A lone tyrosine stands among the helical residues of this site on Listeria SecB, the preprotein translocase subunit, with strand phenylalanines nearby. The binder is a helical minibinder of 69 residues.

Target: MKLKNSIFRFENPVLTDMYFKVNDDFIKEKMDTDTESANGSIMVKREDDELNEALVRLTIIIGEKGDSFPFELKLTMESKFLWQEGIDEETINTLLTVNAPALLLAYIRPMVSSITDSSEYPTYHIPFIDFASTEMTPTEYND

Starting binder: QRSYKWEEGENGELDASFEMARAYDALGAPEAARAELSTLRDALENNDDPAYQRYLRPRIEDLLRQLDQ

Predicted structure:
Amino acid sequence: MKLKNSIFRFENPVLTDMYFKVNDDFIKEKMDTDTESANGSIMVKREDDELNEALVRLTIIIGEKGDSFPFELKLTMESKFLWQEGIDEETINTLLTVNAPALLLAYIRPMVSSITDSSEYPTYHIPFIDFASTEMTPTEYND
Amino acid sequence: QRSYKWEEGENGELDASFEMARAYDALGAPEAARAELSTLRDALENNDDPAYQRYLRPRIEDLLRQLDQ
Repeated sequence: MKLKNSIFRFENPVLTDMYFKVNDDFIKEKMDTDTESANGSIMVKREDDELNEALVRLTIIIGEKGDSFPFELKLTMESKFLWQEGIDEETINTLLTVNAPALLLAYIRPMVSSITDSSEYPTYHIPFIDFASTEMTPTEYND
Repeated sequence: QRSYKWEEGENGELDASFEMARAYDALGAPEAARAELSTLRDALENNDDPAYQRYLRPRIEDLLRQLDQ
């Protein structure tokens, strides 16, 4: 049996915003089923750089207005992330902009599957998102 | 204003564990990463979703190999 290391940890993620609406104008022949139907944004908030903690929020948006996708779904989840003293700022920045969003997405995926499985449309499964290479903007512009 | 906490599925929890191991690797903490992957591999043995096992097991093994470098 091995004890868990506390070098990097997070609080139980919470859902802070949710929107789901069936697209009444959906046209089956125009459906786009690839990974481009899912977009997202990241917000990172550190109140005090001397505290080894930050709030990270991930918003995932699936579908768009129009007739090419059967629904619009928006989910926002957040958690507080904490780390051990002595970690350099470049590594902390990577943890907060890459690893923390990936952890939040792990919680969002089953929610998306559950919500879409409750609809008359096929269950939607969020594809892999590489946060290291994805240009996600921490942004007020999506609110 | 209300917020609701959704219960994650079993596979979501396993995904989160794998992402923790990746985080430990990024931190330069290979022993913590191995510990997480060892626990995850044991949990996956009890998982009743063969398609999910085929998805996650190679990812676990690849990361373990990367840690051995």

All structures and effects here are computed, and none has been confirmed by experiment. Each step changes the binder and is compared with the baseline, the best design so far.

## Step 1: G12L

What happens when leucine replaces G12, which grazes target A106 and P110 from the first helix? Predicted affinity decreases, and the baseline stays. No reliable pose emerges; there may be little room for a side chain here.

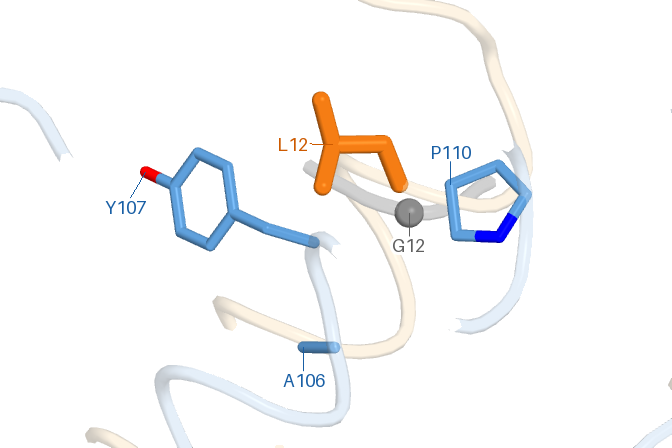
G12L near target A106, Y107 and P110, with the old side chain gray, the new one orange and target residues blue. Here and below, any dashes link polar atoms that lie close in one sampled model; the text follows the consensus of the predictions, so the two can differ.

## Step 2: R22F and A26E

Binder R22 brushes target N99, and A26 brushes T91 and N99. How do R22F and A26E fare together? The pair is predicted to be damaging and is dropped. The binder's placement becomes uncertain, and neither change can be singled out.

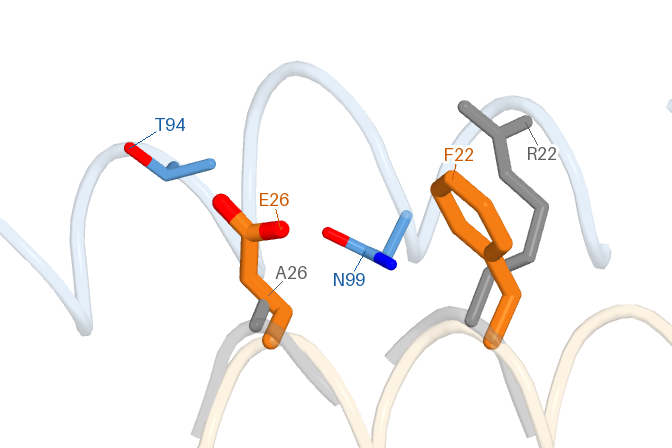
R22F and A26E beside target T94 and N99.

## Step 3: Y4P

Binder Y4, in the opening loop, only skims target L15. What does proline do here? The variant is predicted to bind more tightly and becomes the baseline. The pose shifts, leaving P4 lightly against target H125. So faint a contact explains little, though proline may help by stiffening the loop.

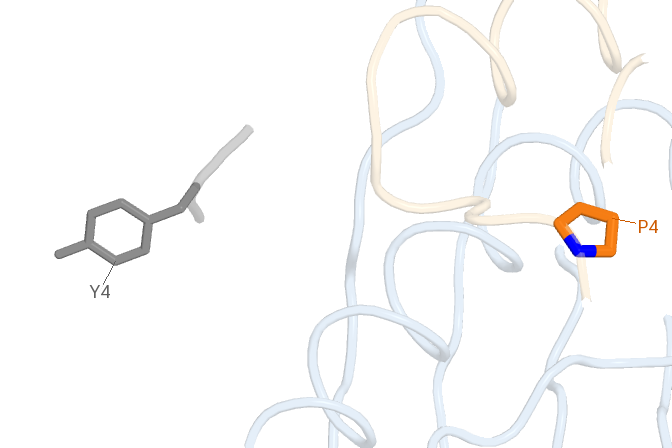
Y4P, with the old binder overlaid on the new pose and no target residue close enough to draw.

## Step 4: R59H

R59, on the binder's third helix, has no stable partner on the target. Does histidine make a difference? The change is predicted to be tolerated but is not kept. In a shifted pose, H59 rests on target F128 and binder W6 on target M111, with no net benefit.

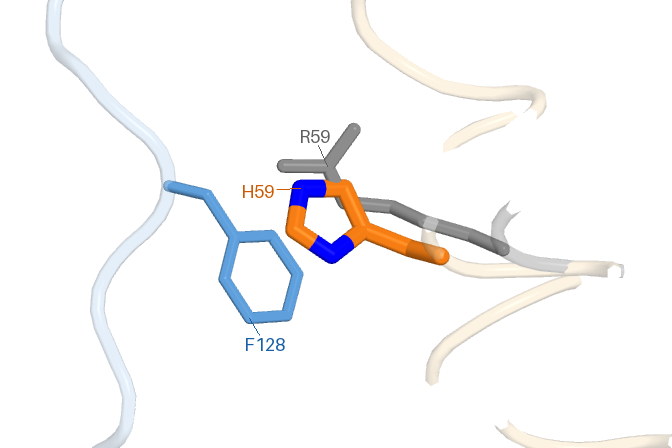
R59H beside target F128.

## Step 5: E19D

Binder E19 lies against target A102 and L103. What if it is shortened to aspartate? Predicted affinity decreases sharply, so E19 stays. No dependable pose is found. Since the charge is the same, glutamate's extra carbon probably matters, whether for covering this nonpolar patch or for stabilizing the helix.

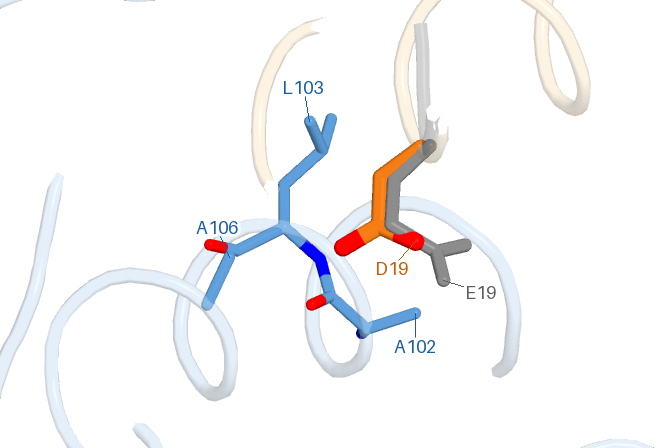
E19D overlaid on the earlier pose, near target A102, L103 and A106.

## Step 6: S3Q, A16Y and E19I

Binder S3 contacts target H125, A16 sits against Y107, and E19 covers A102 and L103. What follows from S3Q, A16Y and E19I? The set is predicted to be very damaging and is discarded. The complex is poorly defined. Crowding at 16 or branching at 19 could be responsible.

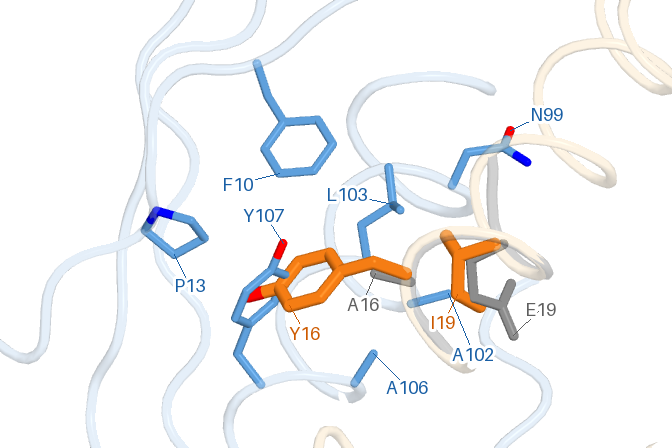
A16Y and E19I overlaid on the earlier pose, near target A102, L103 and Y107.

## Step 7: M20Q

Binder M20 nestles among target F8, F10 and L103. How does glutamine, similar in length but polar, compare? This variant is predicted to bind more weakly and is set aside. It has no trustworthy pose; in this design, methionine's nonpolar contact may be hard to spare.

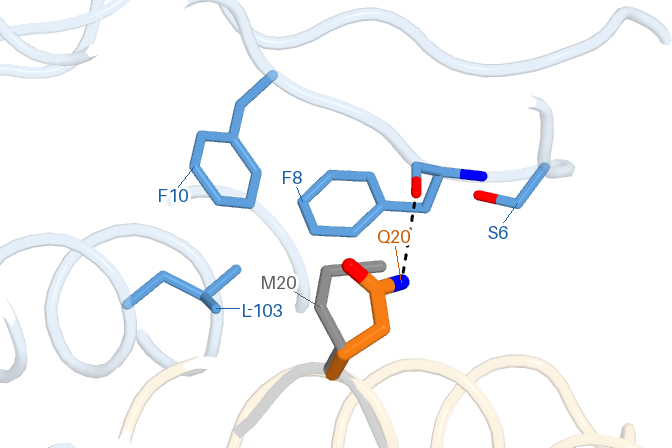
M20Q among target F8, F10 and L103.

## Step 8: D15A, Y24D and L27V

Binder D15 meets target A106, Y24 meets I7, and L27 fits among I7, F8, I87 and L95. What comes of D15A, Y24D and L27V? Predicted affinity decreases, leaving the baseline in place. The pose is unresolved. All three side chains shrink, plausibly giving up packing.

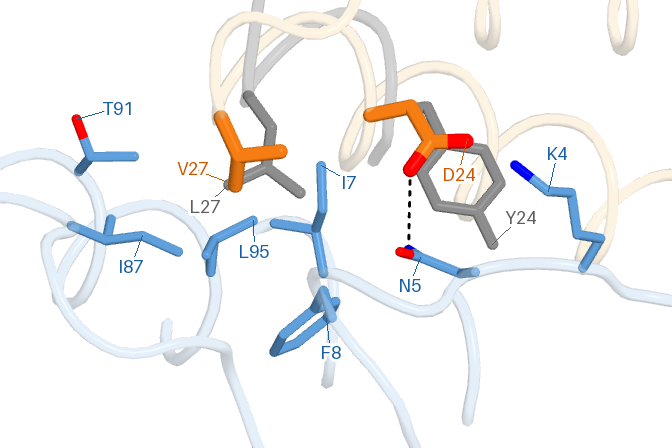
Y24D and L27V near target I7, F8, I87 and L95.

## Step 9: P4A, E7D and M20Y

Binder P4 grazes target H125, E7 lies on S113 and S114 near the like-charged D117, and M20 contacts F8, F10 and L103. How do P4A, E7D and M20Y perform? They are predicted to be damaging and are dropped. No convincing pose results. Losing the proline or fitting a rigid ring at 20 might each contribute.

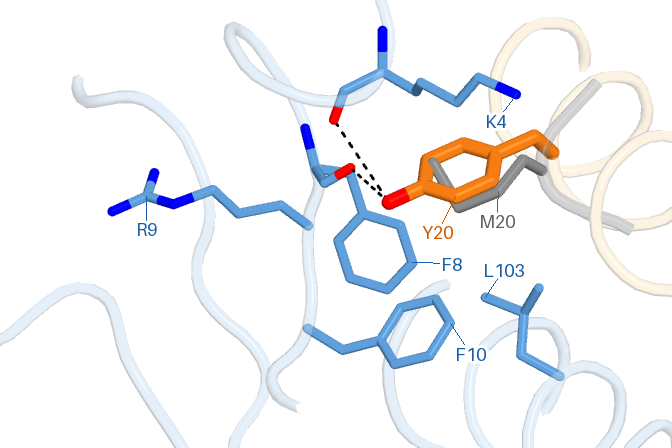
M20Y near target F8, F10 and L103.

## Step 10: D15Y and R22M

Binder D15 rests on target A106, while R22 skims N99, F128 and D130. What do D15Y and R22M bring? Predicted affinity is about the same, and the baseline holds. As the pose moves, Y15 contacts target A106 and R109, M22 only brushes N99, and binder R59 settles on target F128. Gains and losses may cancel.

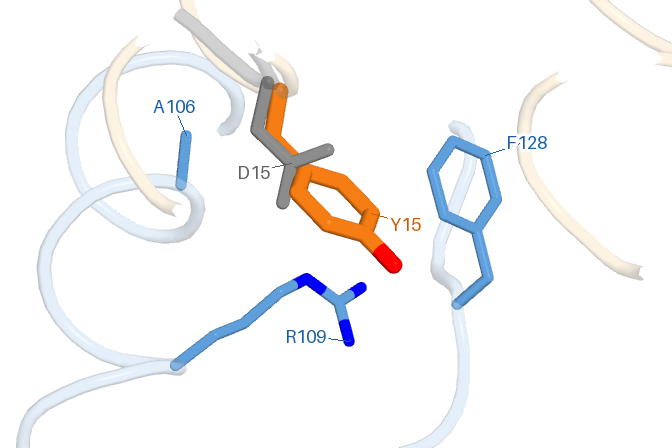
D15Y with target A106, R109 and F128.

## Step 11: G12V and A16W

Binder G12 lies just by target A106 and P110, and A16 against Y107. What is the effect of G12V with A16W? The variant is predicted to bind much more weakly and is rejected. It cannot be placed reliably. With steps 1 and 6, this suggests that the helix runs too close to the target here for bulky residues.

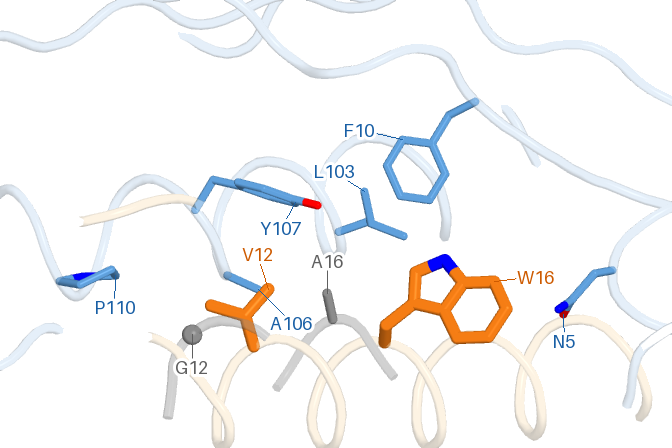
G12V and A16W near target A106, Y107 and P110.

## Step 12: E7A and R22K

Binder E7 contacts target S113 and S114 near D117, and R22 lightly meets N99, F128 and D130. Where do E7A and R22K lead? Predicted affinity decreases, so neither is kept. In the shifted pose, A7 has no lasting contact and K22 merely grazes target N99. Lost contacts may outweigh any relief of repulsion from D117.

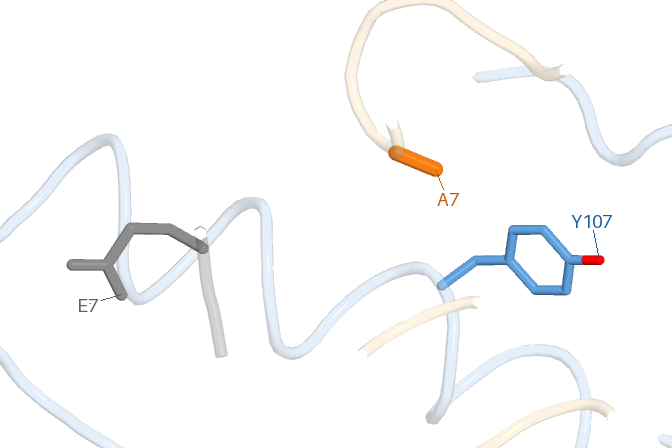
E7A near target Y107, with the old binder overlaid on the new pose.

## Step 13: A23M, L27A and R59F

Binder A23 sits on target F8 and N99, L27 fills the patch of I7, F8, I87 and L95, and R59 has no regular partner. How do A23M, L27A and R59F fare? The combination is predicted to be highly damaging and is discarded. No clear pose forms. Methionine may overfill a tight spot while alanine leaves a hollow.

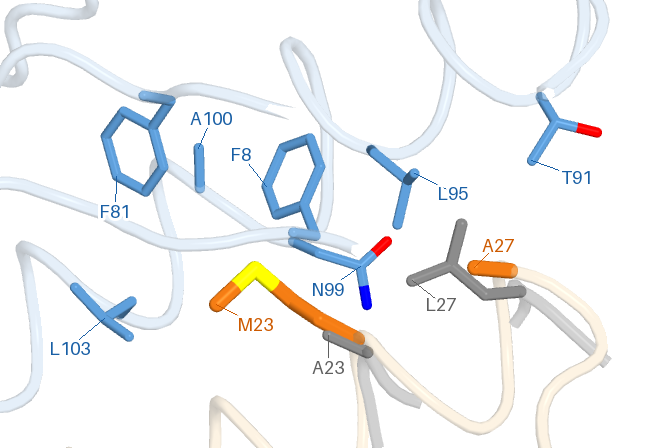
A23M and L27A near target F8, L95 and N99.

## Step 14: R22F, L27K and E36K

Binder R22 brushes target N99, F128 and D130, L27 occupies its hydrophobic patch, and E36 holds no consistent contact in this baseline. What about R22F, L27K and E36K? Predicted affinity decreases steeply, and the baseline stands. The binding mode is uncertain. Burying lysine's charge at 27 is a likely cost, though it is not tested alone.

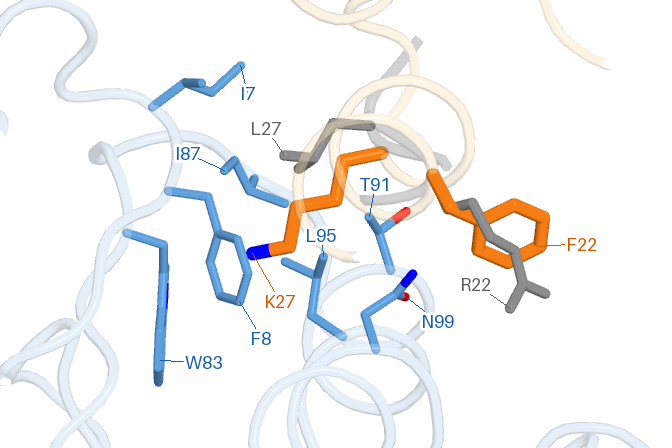
R22F and L27K overlaid on the earlier pose, near target I7, F8, L95 and N99.

## Step 15: D15E, F18Y and Y55F

Binder D15 contacts target A106, F18 has no stable contact, and Y55 skims F128. What do D15E, F18Y and Y55F do? The variant is predicted to bind much more tightly and becomes the baseline. The pose shifts: E15 keeps target A106 and forms a salt bridge with R109, F55 packs against F128, and Y18 remains unengaged. Glutamate's longer reach and a less polar ring at 55 may both help, but their shares are unknown.

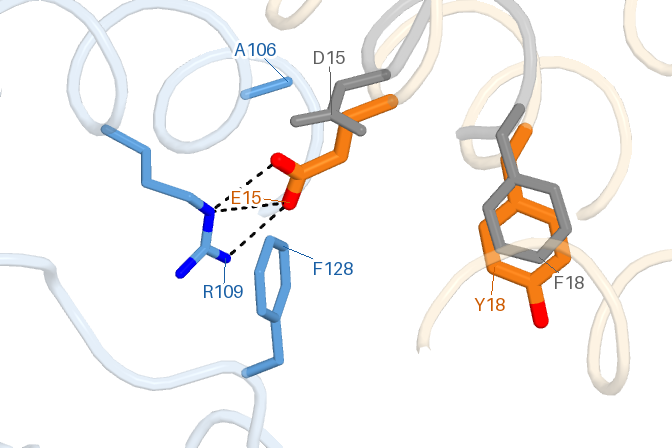
D15E and F18Y with target A106, R109 and F128.

## Step 16: M20Q and A26V

Binder M20 lies among target F8, F10 and L103, and A26 just reaches T91. How does M20Q fare alongside A26V? The pair is predicted to be advantageous and is carried forward. Q20 hydrogen bonds to the backbone of target F8, and V26 adds packing on T94 and L95. Since M20Q alone lowered predicted affinity in step 7, valine or the changes of step 15 may supply the support that glutamine needs.

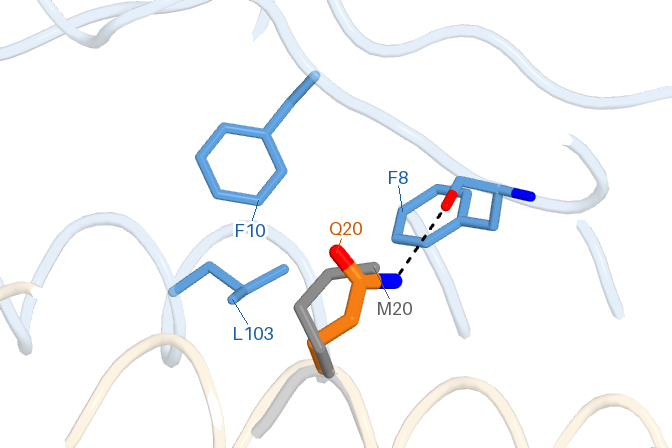
M20Q beside target F8, F10 and L103.

## Step 17: Q1Y and K5V

In the binder's opening loop, Q1 has no fixed partner and K5 grazes target N12. What happens with Q1Y and K5V? Predicted affinity decreases greatly, and both are dropped. Y1 hydrogen bonds to target S114 and V5 makes no lasting contact. The pose shifts, and binder R59 takes up target F128 while Y52 loses it, an exchange that may be costly.

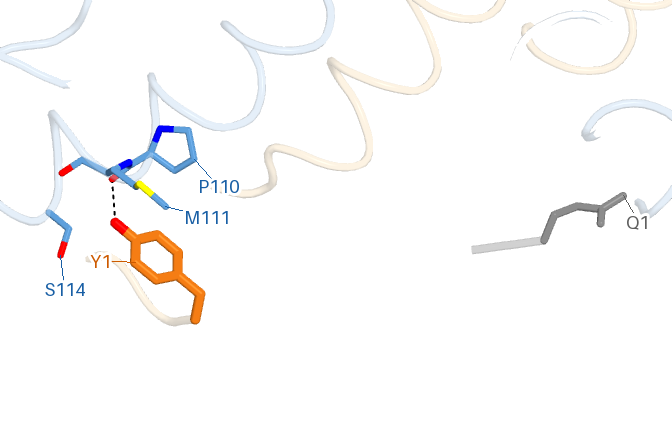
Q1Y near target P110, M111 and S114, with the old binder overlaid on the new pose.

## Step 18: R59H

Binder R59 now lightly touches target F128. What does histidine do in this setting? It is predicted to be very damaging, so R59 stays. The pose moves, bringing binder H59 and Y18 onto target F128 and taking Y52 off. The same change was neutral in step 4, so the cost probably lies in disturbing the newer arrangement around F128.

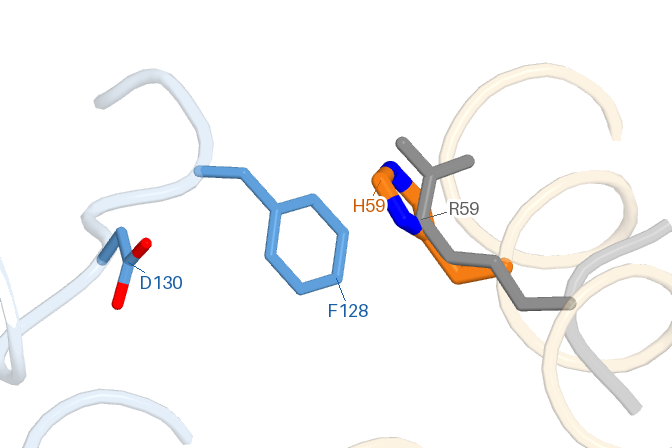
R59H near target F128 and D130.

## The final design

The best design comes from step 16 and carries Y4P, D15E, F18Y, M20Q, A26V and Y55F. It is predicted to bind much more tightly than the start, with a confidently modelled interface.

Final binder: QRSPKWEEGENGELEASYEQARAYDVLGAPEAARAELSTLRDALENNDDPAYQRFLRPRIEDLLRQLDQ

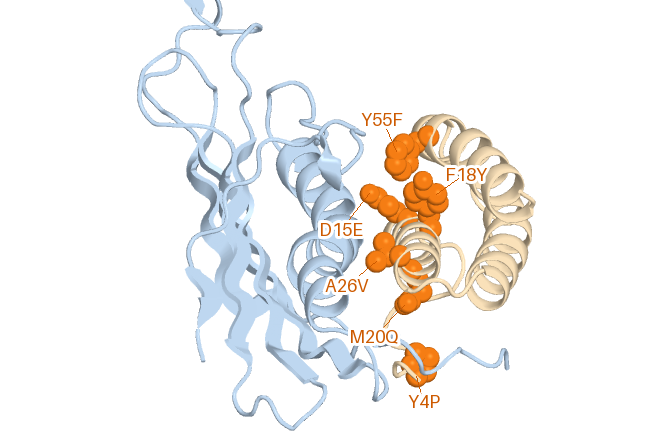
The final complex, with the target pale blue, the binder pale orange and side chains that differ from the start as orange spheres.

## What this target wants

The predictions favor a first helix that fits closely along the target. They favor small residues at binder positions 12, 16 and 23, facing target P110, Y107 and F8 respectively, and aliphatic ones at 26 and 27, by L95. Glutamate suits 19, over target A102 and L103, and 15, where it reaches R109. Glutamine at 20 can bond to the target's F8 backbone, but is favored only in the company of other changes.

Around this core, binder Y52 and F55 cover target F128, W6 and E13 meet Y107, and Y24 lies on I7. Binder R22 and E36 pair with target D130 and K4, and proline is preferred to tyrosine at binder position 4.

The predictions argue against bulk at 12 or 16, shortening E19, shrinking or charging L27, and pulling Y52 away from target F128. Several of these cautions rest on combined changes, so they are less certain for any single position.